Binder variants against a Moraxella winged helix-turn-helix protein

The target is a winged helix-turn-helix domain-containing protein from Moraxella.

Target sequence: MTQNQQILDYLMAGNTITPLEALERFGCFSLAARVYELKNTHGKPIQSKLIELPNGKRCAQYWLDRDYIAITSLKDQMGVNGVKSV

Starting binder sequence: NFSKEQYEMLEMIFRRLLRRYRENGVKFPEKIAEEVLEAVEKVKRTGSMKDLEEFFALYDKFNEIVNNQ

Folding the sequences together gives this model.
């Protein structure tokens, strides 16, 4: 399973993700690059914001819109398309 | 063998997405959004897989335009 697919599955479950979580969970050293590919190559509507860490520094936090998740999950349940590789 | 309630759920969720985008200032293709809504109304009448596939094709087009702006 690719890092793109691992990250996408995690976001489709309703989770948010930060670079540290991507490194710890998936061995991903560049979450921004994976998100860029998911957005621009694969059309996934990933949203983002900057959050403040306990040490005062900022990092990106990413998620998928809950209504996108809901419609996409219904698409799968209704058998419209098979799973596409990312 | 999907129910009318499931098709109504697709419509409700998509209208909610549009409302949230308007509230948050996210620009989206209004003409394509109308086509998506027309497609869900058609699938509600016919219940056919072909019409459901058209709905999702238009929905995917809508998302691609929004994501590439």
């Amino acid at each position: 399973m690719t890092q793109n697919q691992q990250i996408l599955d995690y976001l489709m479950a309703g989770n948010t993700i930060t670079p540290l979580e991507a490194l710890e969970r998936f061995g991903c050293f560049s979450l921004a690059a994976r998100v860029y590919e998911l957005k621009n190559t694969h059309g996934k509507p990933i949203q983002s914001k900057l959050i403040e860490l306990p040490n005062g520094k900022r990092c990106a936090q990413y998620w998928l819109d809950r209504d996108y998740i809901a419609i996409t999950s219904l698409k799968d349940q209704m058998g419209v398309n098979g799973v596409k590789s990312v | 063998n999907f129910s009318k309630e499931q098709y109504e759920m697709l419509e409700m969720i998509f209208r909610r997405l549009l409302r949230r985008y308007r509230e948050n200032g996210v620009k989206f293709p209004e003409k394509i959004a109308e086509e998506v809504l027309e497609a869900v109304e058609k699938v509600k009448r016919t219940g056919s897989m072909k019409d459901l596939e058209e709905f999702f094709a238009l929905y995917d087009k809508f998302n691609e335009i929004v994501n590439n702006q």

Every structure and every change in binding described here is computed, not measured.

What does F56L, in the binder's third helix, do to the starting design? Predicted binding is reduced, so the start remains the working design. Phe56 lies against the target's Ile71, Lys75 and Val80. The smaller leucine no longer reaches Ile71, which probably accounts for some of the loss.

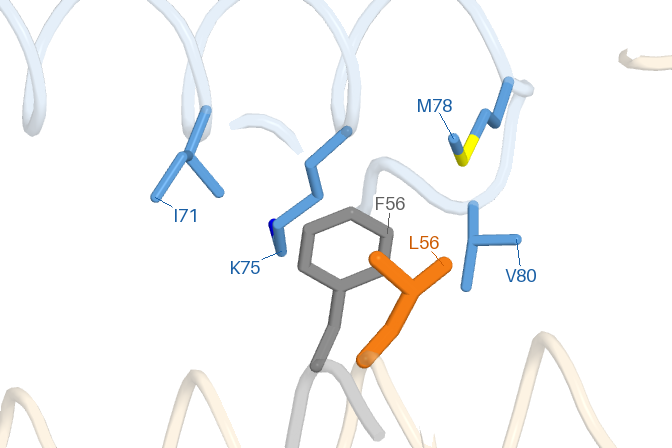
F56L beside target Ile71, Lys75 and Val80, with the old side chain gray, the new one orange and target residues blue. Dashes in these pictures mark polar contacts in a single prediction; only those that persist from model to model count as bonds in the text.

How does L10Y, in the first helix, fare? Predicted binding is essentially unchanged, and Leu10 stays. Like leucine, tyrosine covers the target's Leu74 and Met78. Elsewhere, binder Tyr59 gains hydrogen bonds while Tyr7 and Phe56 lose some packing, shifts that may cancel.

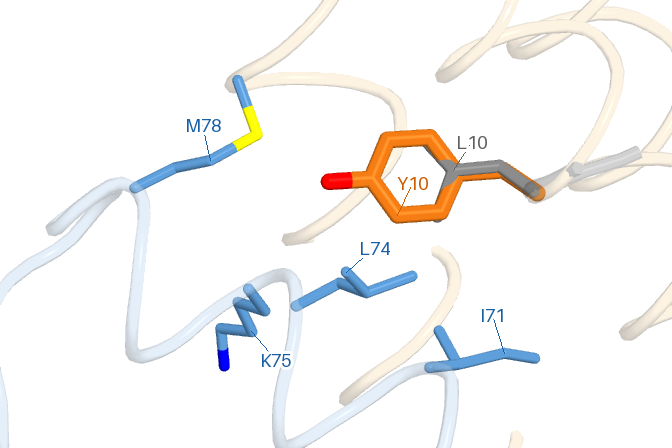
L10Y with target Ile71, Leu74, Lys75 and Met78.

What happens when F56E puts a negative charge in the third helix? Computed binding goes down sharply, and the mutation is dropped. The complex cannot be modelled reliably, so there are no new contacts to inspect. Glutamate is presumably a poor partner for the target's nonpolar Ile71 and Val80, even with Lys75 nearby.

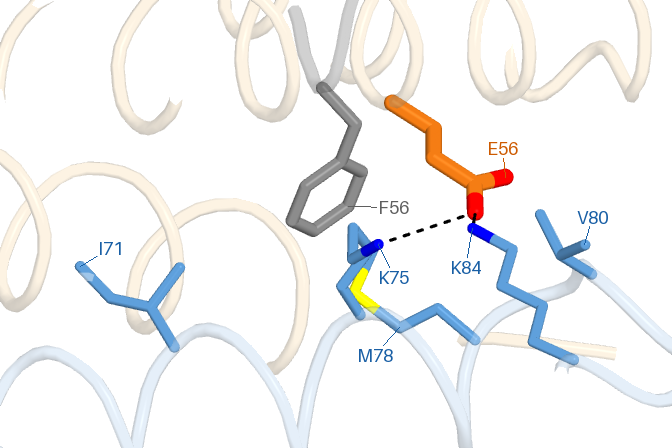
F56E with target Ile71, Lys75, Met78 and Val80.

Does Y59L, also in the third helix, make a difference? The variant comes out about level in the prediction and is not kept. Tyr59 rests against the target's Tyr68 and Ile71, whereas leucine meets only Ile71. Binder Leu10 and Phe55 replace Phe14 and Phe56 against that isoleucine, so the packing seems rearranged without net benefit.

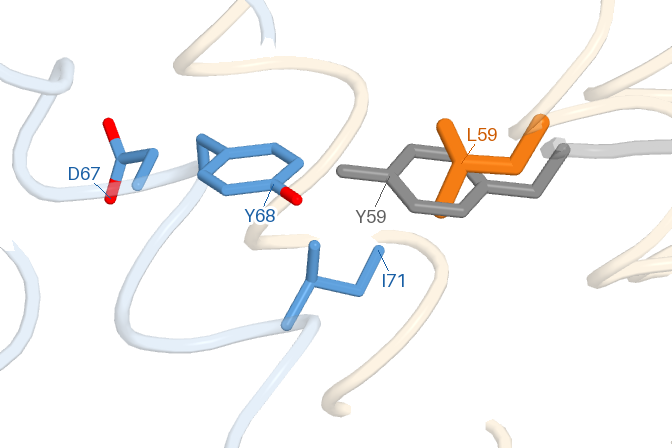
Y59L near target Asp67, Tyr68 and Ile71.

What about Y59F, which removes only the hydroxyl? Predicted binding is greatly improved, and this variant becomes the working design. The ring still meets the target's Tyr68 and Ile71, while binder Leu17, Tyr21 and Asn63 gain contacts with target Tyr68, Asp65 and Pro45, respectively. Burying a hydroxyl without a hydrogen-bond partner is costly, so removing it may let the surfaces settle together.

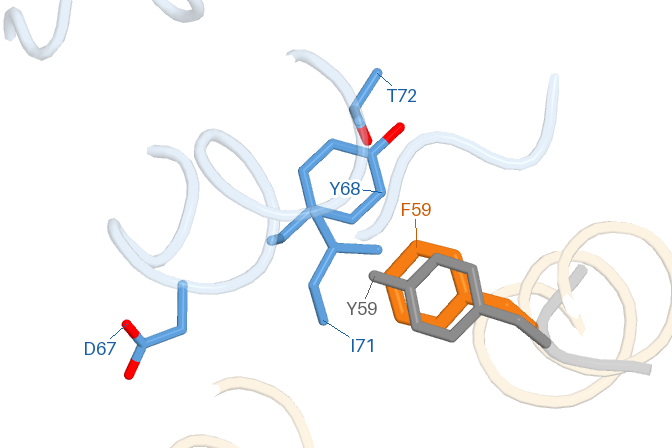
Y59F near target Asp67, Tyr68, Ile71 and Thr72.

With Phe59 in place, what does L10F do in the first helix? It is predicted to weaken binding substantially, so leucine stays. The ring touches the target's Ile71 and Leu74 but gives up Met78, and binder Tyr7, Met9 and Leu52 lose contacts too. Since tyrosine is tolerated in the starting design, the ring's placement is a likelier cause than size alone.

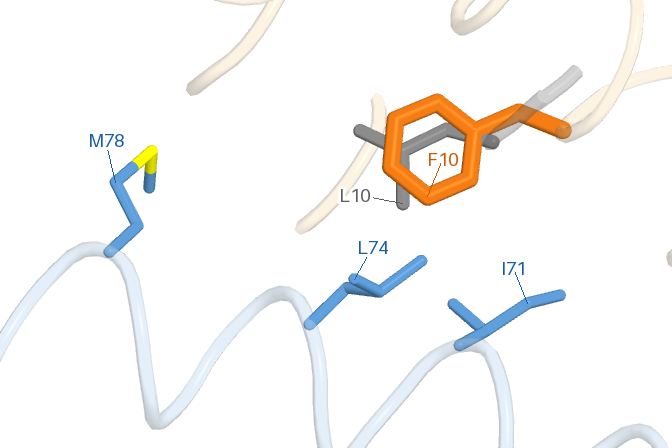
L10F with target Ile71, Leu74 and Met78.

How does F59H, in the third helix, compare? It comes out far behind in the prediction, and Phe59 is retained. Histidine touches the same target residues, Tyr68 and Ile71, so the contacts alone do not explain the drop. Taken with the tyrosine result, it suggests that this site disfavors polar atoms on the ring.

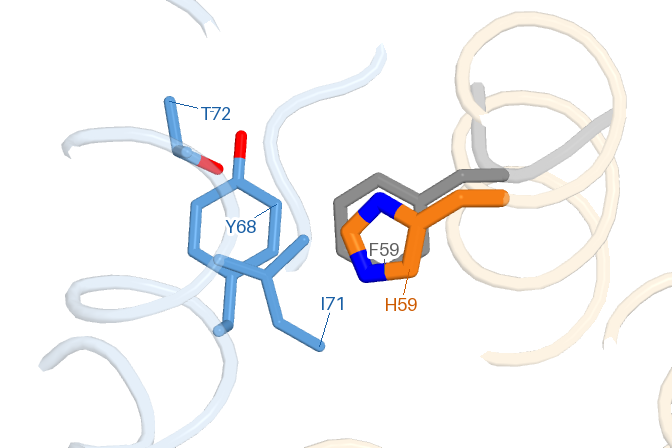
F59H beside target Tyr68, Ile71 and Thr72.

What is the effect of F56I, a turn earlier in that helix? Computed binding falls steeply, and Phe56 remains. Like leucine, isoleucine keeps the target's Lys75 and Val80 but misses Ile71. Binder Leu10 and Phe55 now touch Ile71, apparently without compensating. This position seems to need reach as well as hydrophobicity.

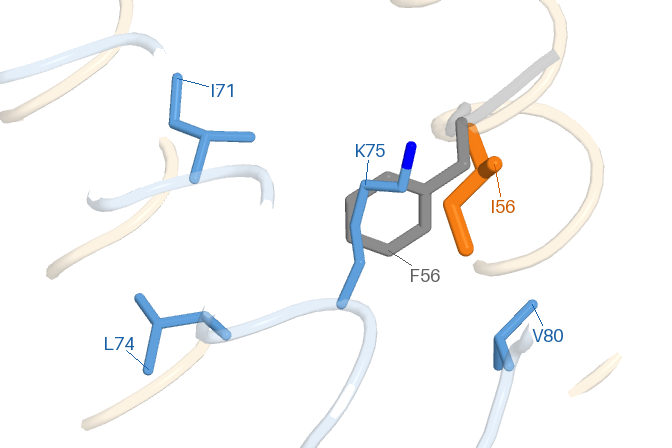
F56I with target Ile71, Leu74, Lys75 and Val80.

What follows when R20N removes a charge from the first helix? Predicted binding is reduced, and the mutation is set aside. Arg20 forms salt bridges with the target's Asp65 and Asp67, although it also lies near the positive Arg66. Asparagine offers a hydrogen bond to Asp65, probably too little to replace the charge pairing.

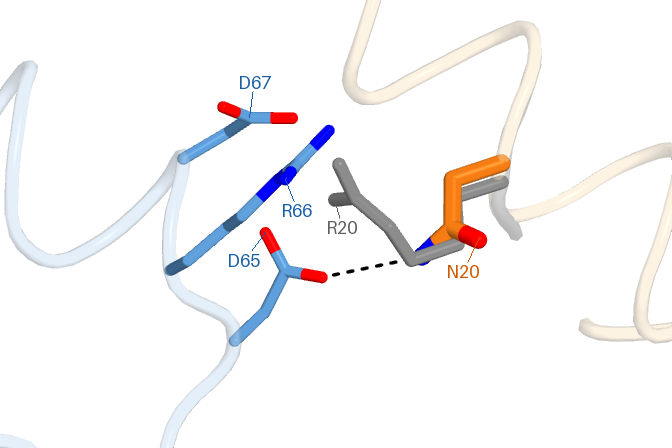
R20N near target Asp65, Arg66 and Asp67.

And if R20D reverses that charge? The variant lands far behind in the prediction, so Arg20 stays. Aspartate makes a salt bridge with the target's Arg66 but sits close to Asp65 and Asp67. Repulsion from these acids would explain why reversing the charge costs more than removing it.

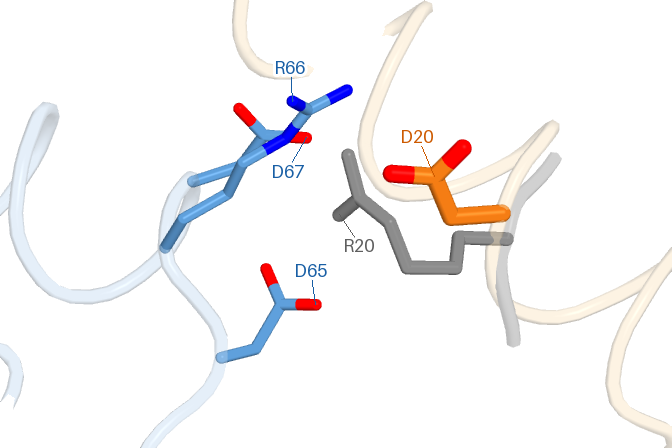
R20D near target Asp65, Arg66 and Asp67.

Does I13T, in the middle of the first helix, matter? Predicted binding is about the same, and the working design keeps isoleucine. Ile13 contacts the target's Asp67, Ala70 and Ile71. The smaller, more polar threonine loses only Ala70, suggesting that this contact contributes little.

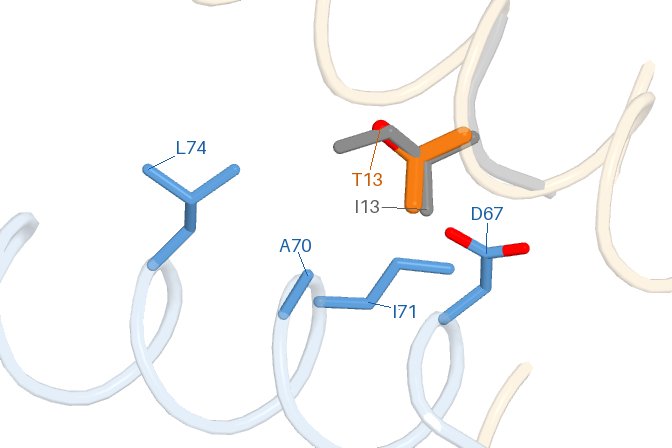
I13T with target Asp67, Ala70, Ile71 and Leu74.

How does N67W, near the end of the third helix, turn out? Computed binding goes down, and asparagine is kept. In the working design, Asn67 hydrogen-bonds to the target backbone at Lys39 and Lys44 and rests against Lys39 and Pro45. Tryptophan retains only the Pro45 contact, and its bulk seems a poor exchange for those hydrogen bonds.

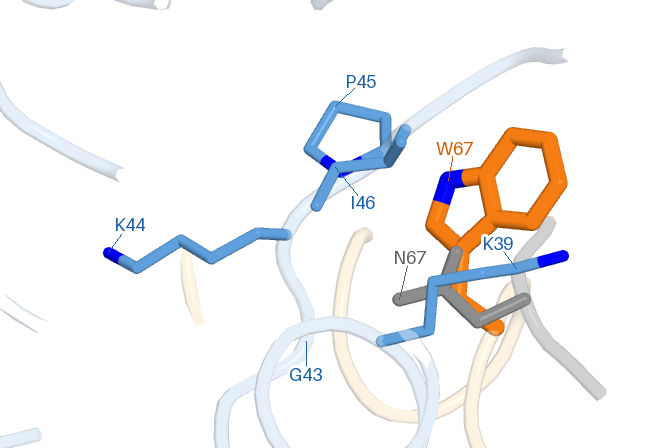
N67W beside target Lys39, Gly43, Lys44 and Pro45.

What does Y7A, early in the first helix, do? It is predicted to strengthen binding and joins Y59F in the working design. Tyr7 leans on the target's Met78, which alanine only grazes. Meanwhile binder Leu10 reaches target Ile71, binder Met49 reaches target Gly79, and binder Leu17 trades target Tyr68 for Asp65. The gain may come from this resettling, even though binder Asp60 loses its salt bridge to target Lys75.

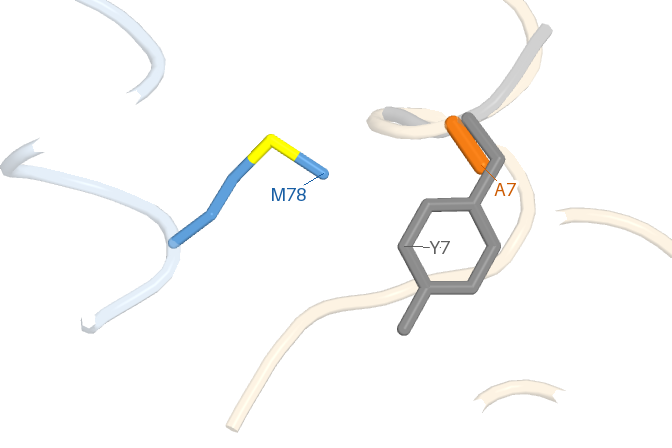
Y7A next to target Met78.

What comes of F14L, further along the first helix? Computed binding holds steady, and the mutation is not carried forward. Either side chain touches the target's Ile71, so an aromatic ring appears unnecessary here.

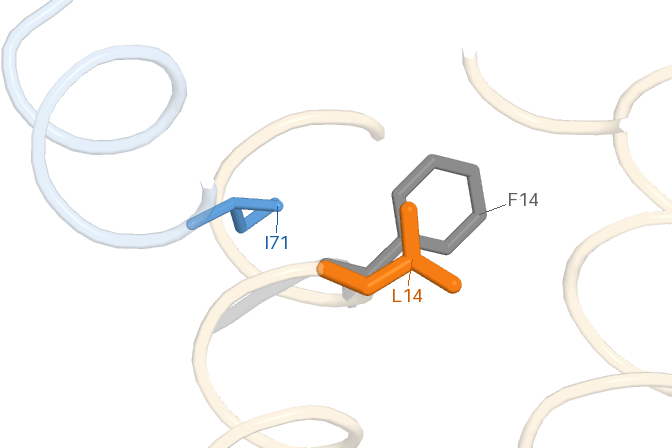
F14L next to target Ile71.

Does N1S, in the loop that begins the binder, have an effect? Predicted binding is effectively unchanged, and Asn1 stays. Both residues merely brush the target's Gln77 and Met78, so there is probably little to gain or lose.

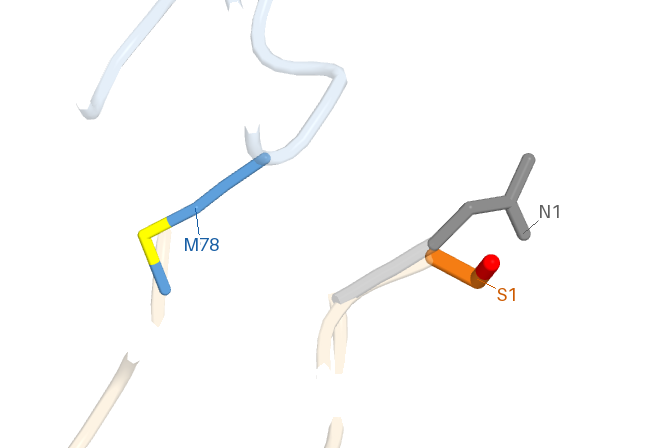
N1S near target Met78.

What happens when L17K adds a positive charge to the first helix? The variant comes out behind in the prediction and is dropped. Leu17 lies against the target's Asp65 and Asp67. Lysine keeps the Asp67 contact and forms a salt bridge with Asp65, but the binder's Arg16, Arg20 and Tyr21 all lose packing. Crowding another positive charge beside the arginines may cost more than the bridge returns.

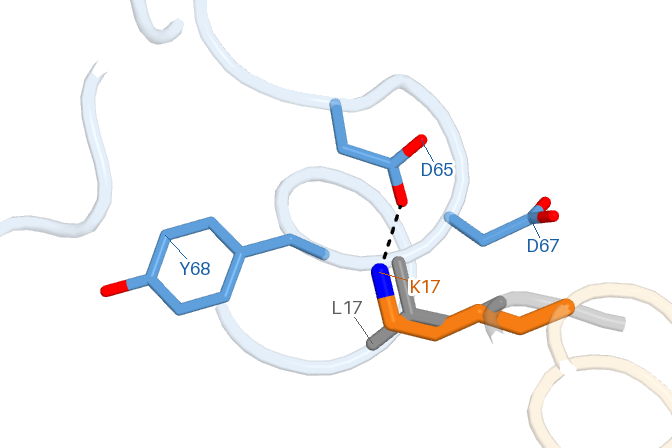
L17K with target Asp65, Asp67 and Tyr68.

How does N68H, at the end of the third helix, compare? The prediction shows no real change in binding, so Asn68 remains. Asparagine hardly reaches the target's Asn40, while histidine hydrogen-bonds to it. At the rim of an interface, competition from water may leave such a bond worth little.

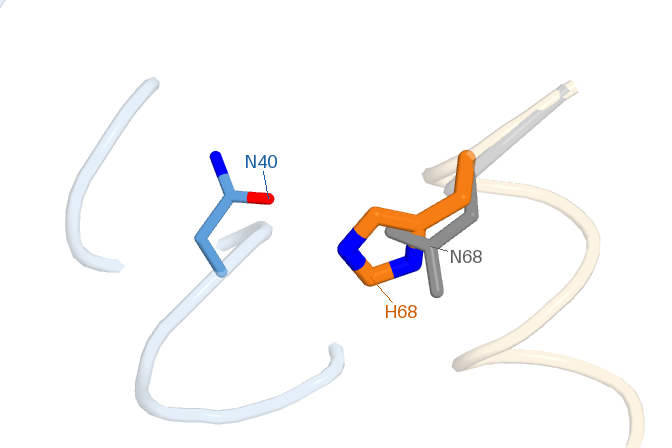
N68H next to target Asn40.

What is the result of N63V, in the third helix? It is predicted to weaken binding and is not adopted. Valine meets the target's Pro45 and Tyr68 just as asparagine does. However, binder Asn67 loses its hydrogen bond to the backbone of target Lys44, and binder Tyr21 parts from target Asp65. The branched side chain may disturb the surrounding fit.

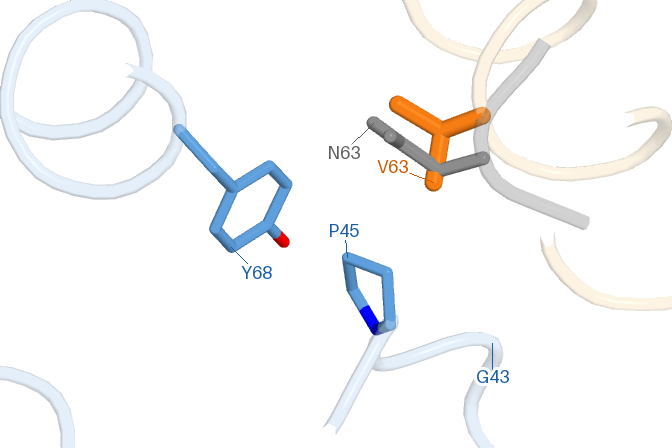
N63V with target Gly43, Pro45 and Tyr68.

The best design overall carries Y59F and Y7A, and its predicted binding is far better than that of the start.

Final binder sequence: NFSKEQAEMLEMIFRRLLRRYRENGVKFPEKIAEEVLEAVEKVKRTGSMKDLEEFFALFDKFNEIVNNQ

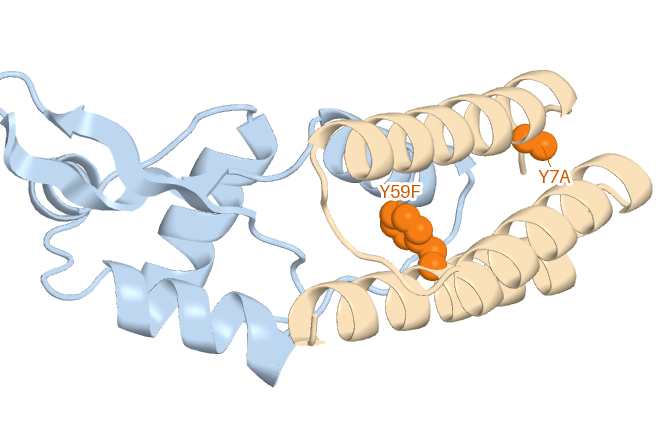
The whole final complex, with the target pale blue, the binder pale orange and the side chains changed by Y7A and Y59F as orange spheres.

The predictions favor a binder whose first and third helices lay nonpolar side chains over the target's Tyr68, Ile71, Leu74, Met78 and Val80. Phenylalanine is the best residue tried at binder positions 56 and 59. Smaller or acidic side chains do worse at 56, as do leucine and polar rings at 59. Leucine suits position 10, where phenylalanine fares badly, and alanine is preferred to tyrosine at 7. Positions 1, 13, 14 and 68 tolerate the mutations tried.

Around this core, the predictions favor binder Arg20 facing the target's Asp65 and Asp67, leucine at 17, asparagine at 63, and an asparagine at 67 that can hydrogen-bond to the target backbone. They argue against an acid at 20, lysine at 17, and trading these asparagines for valine at 63 or tryptophan at 67.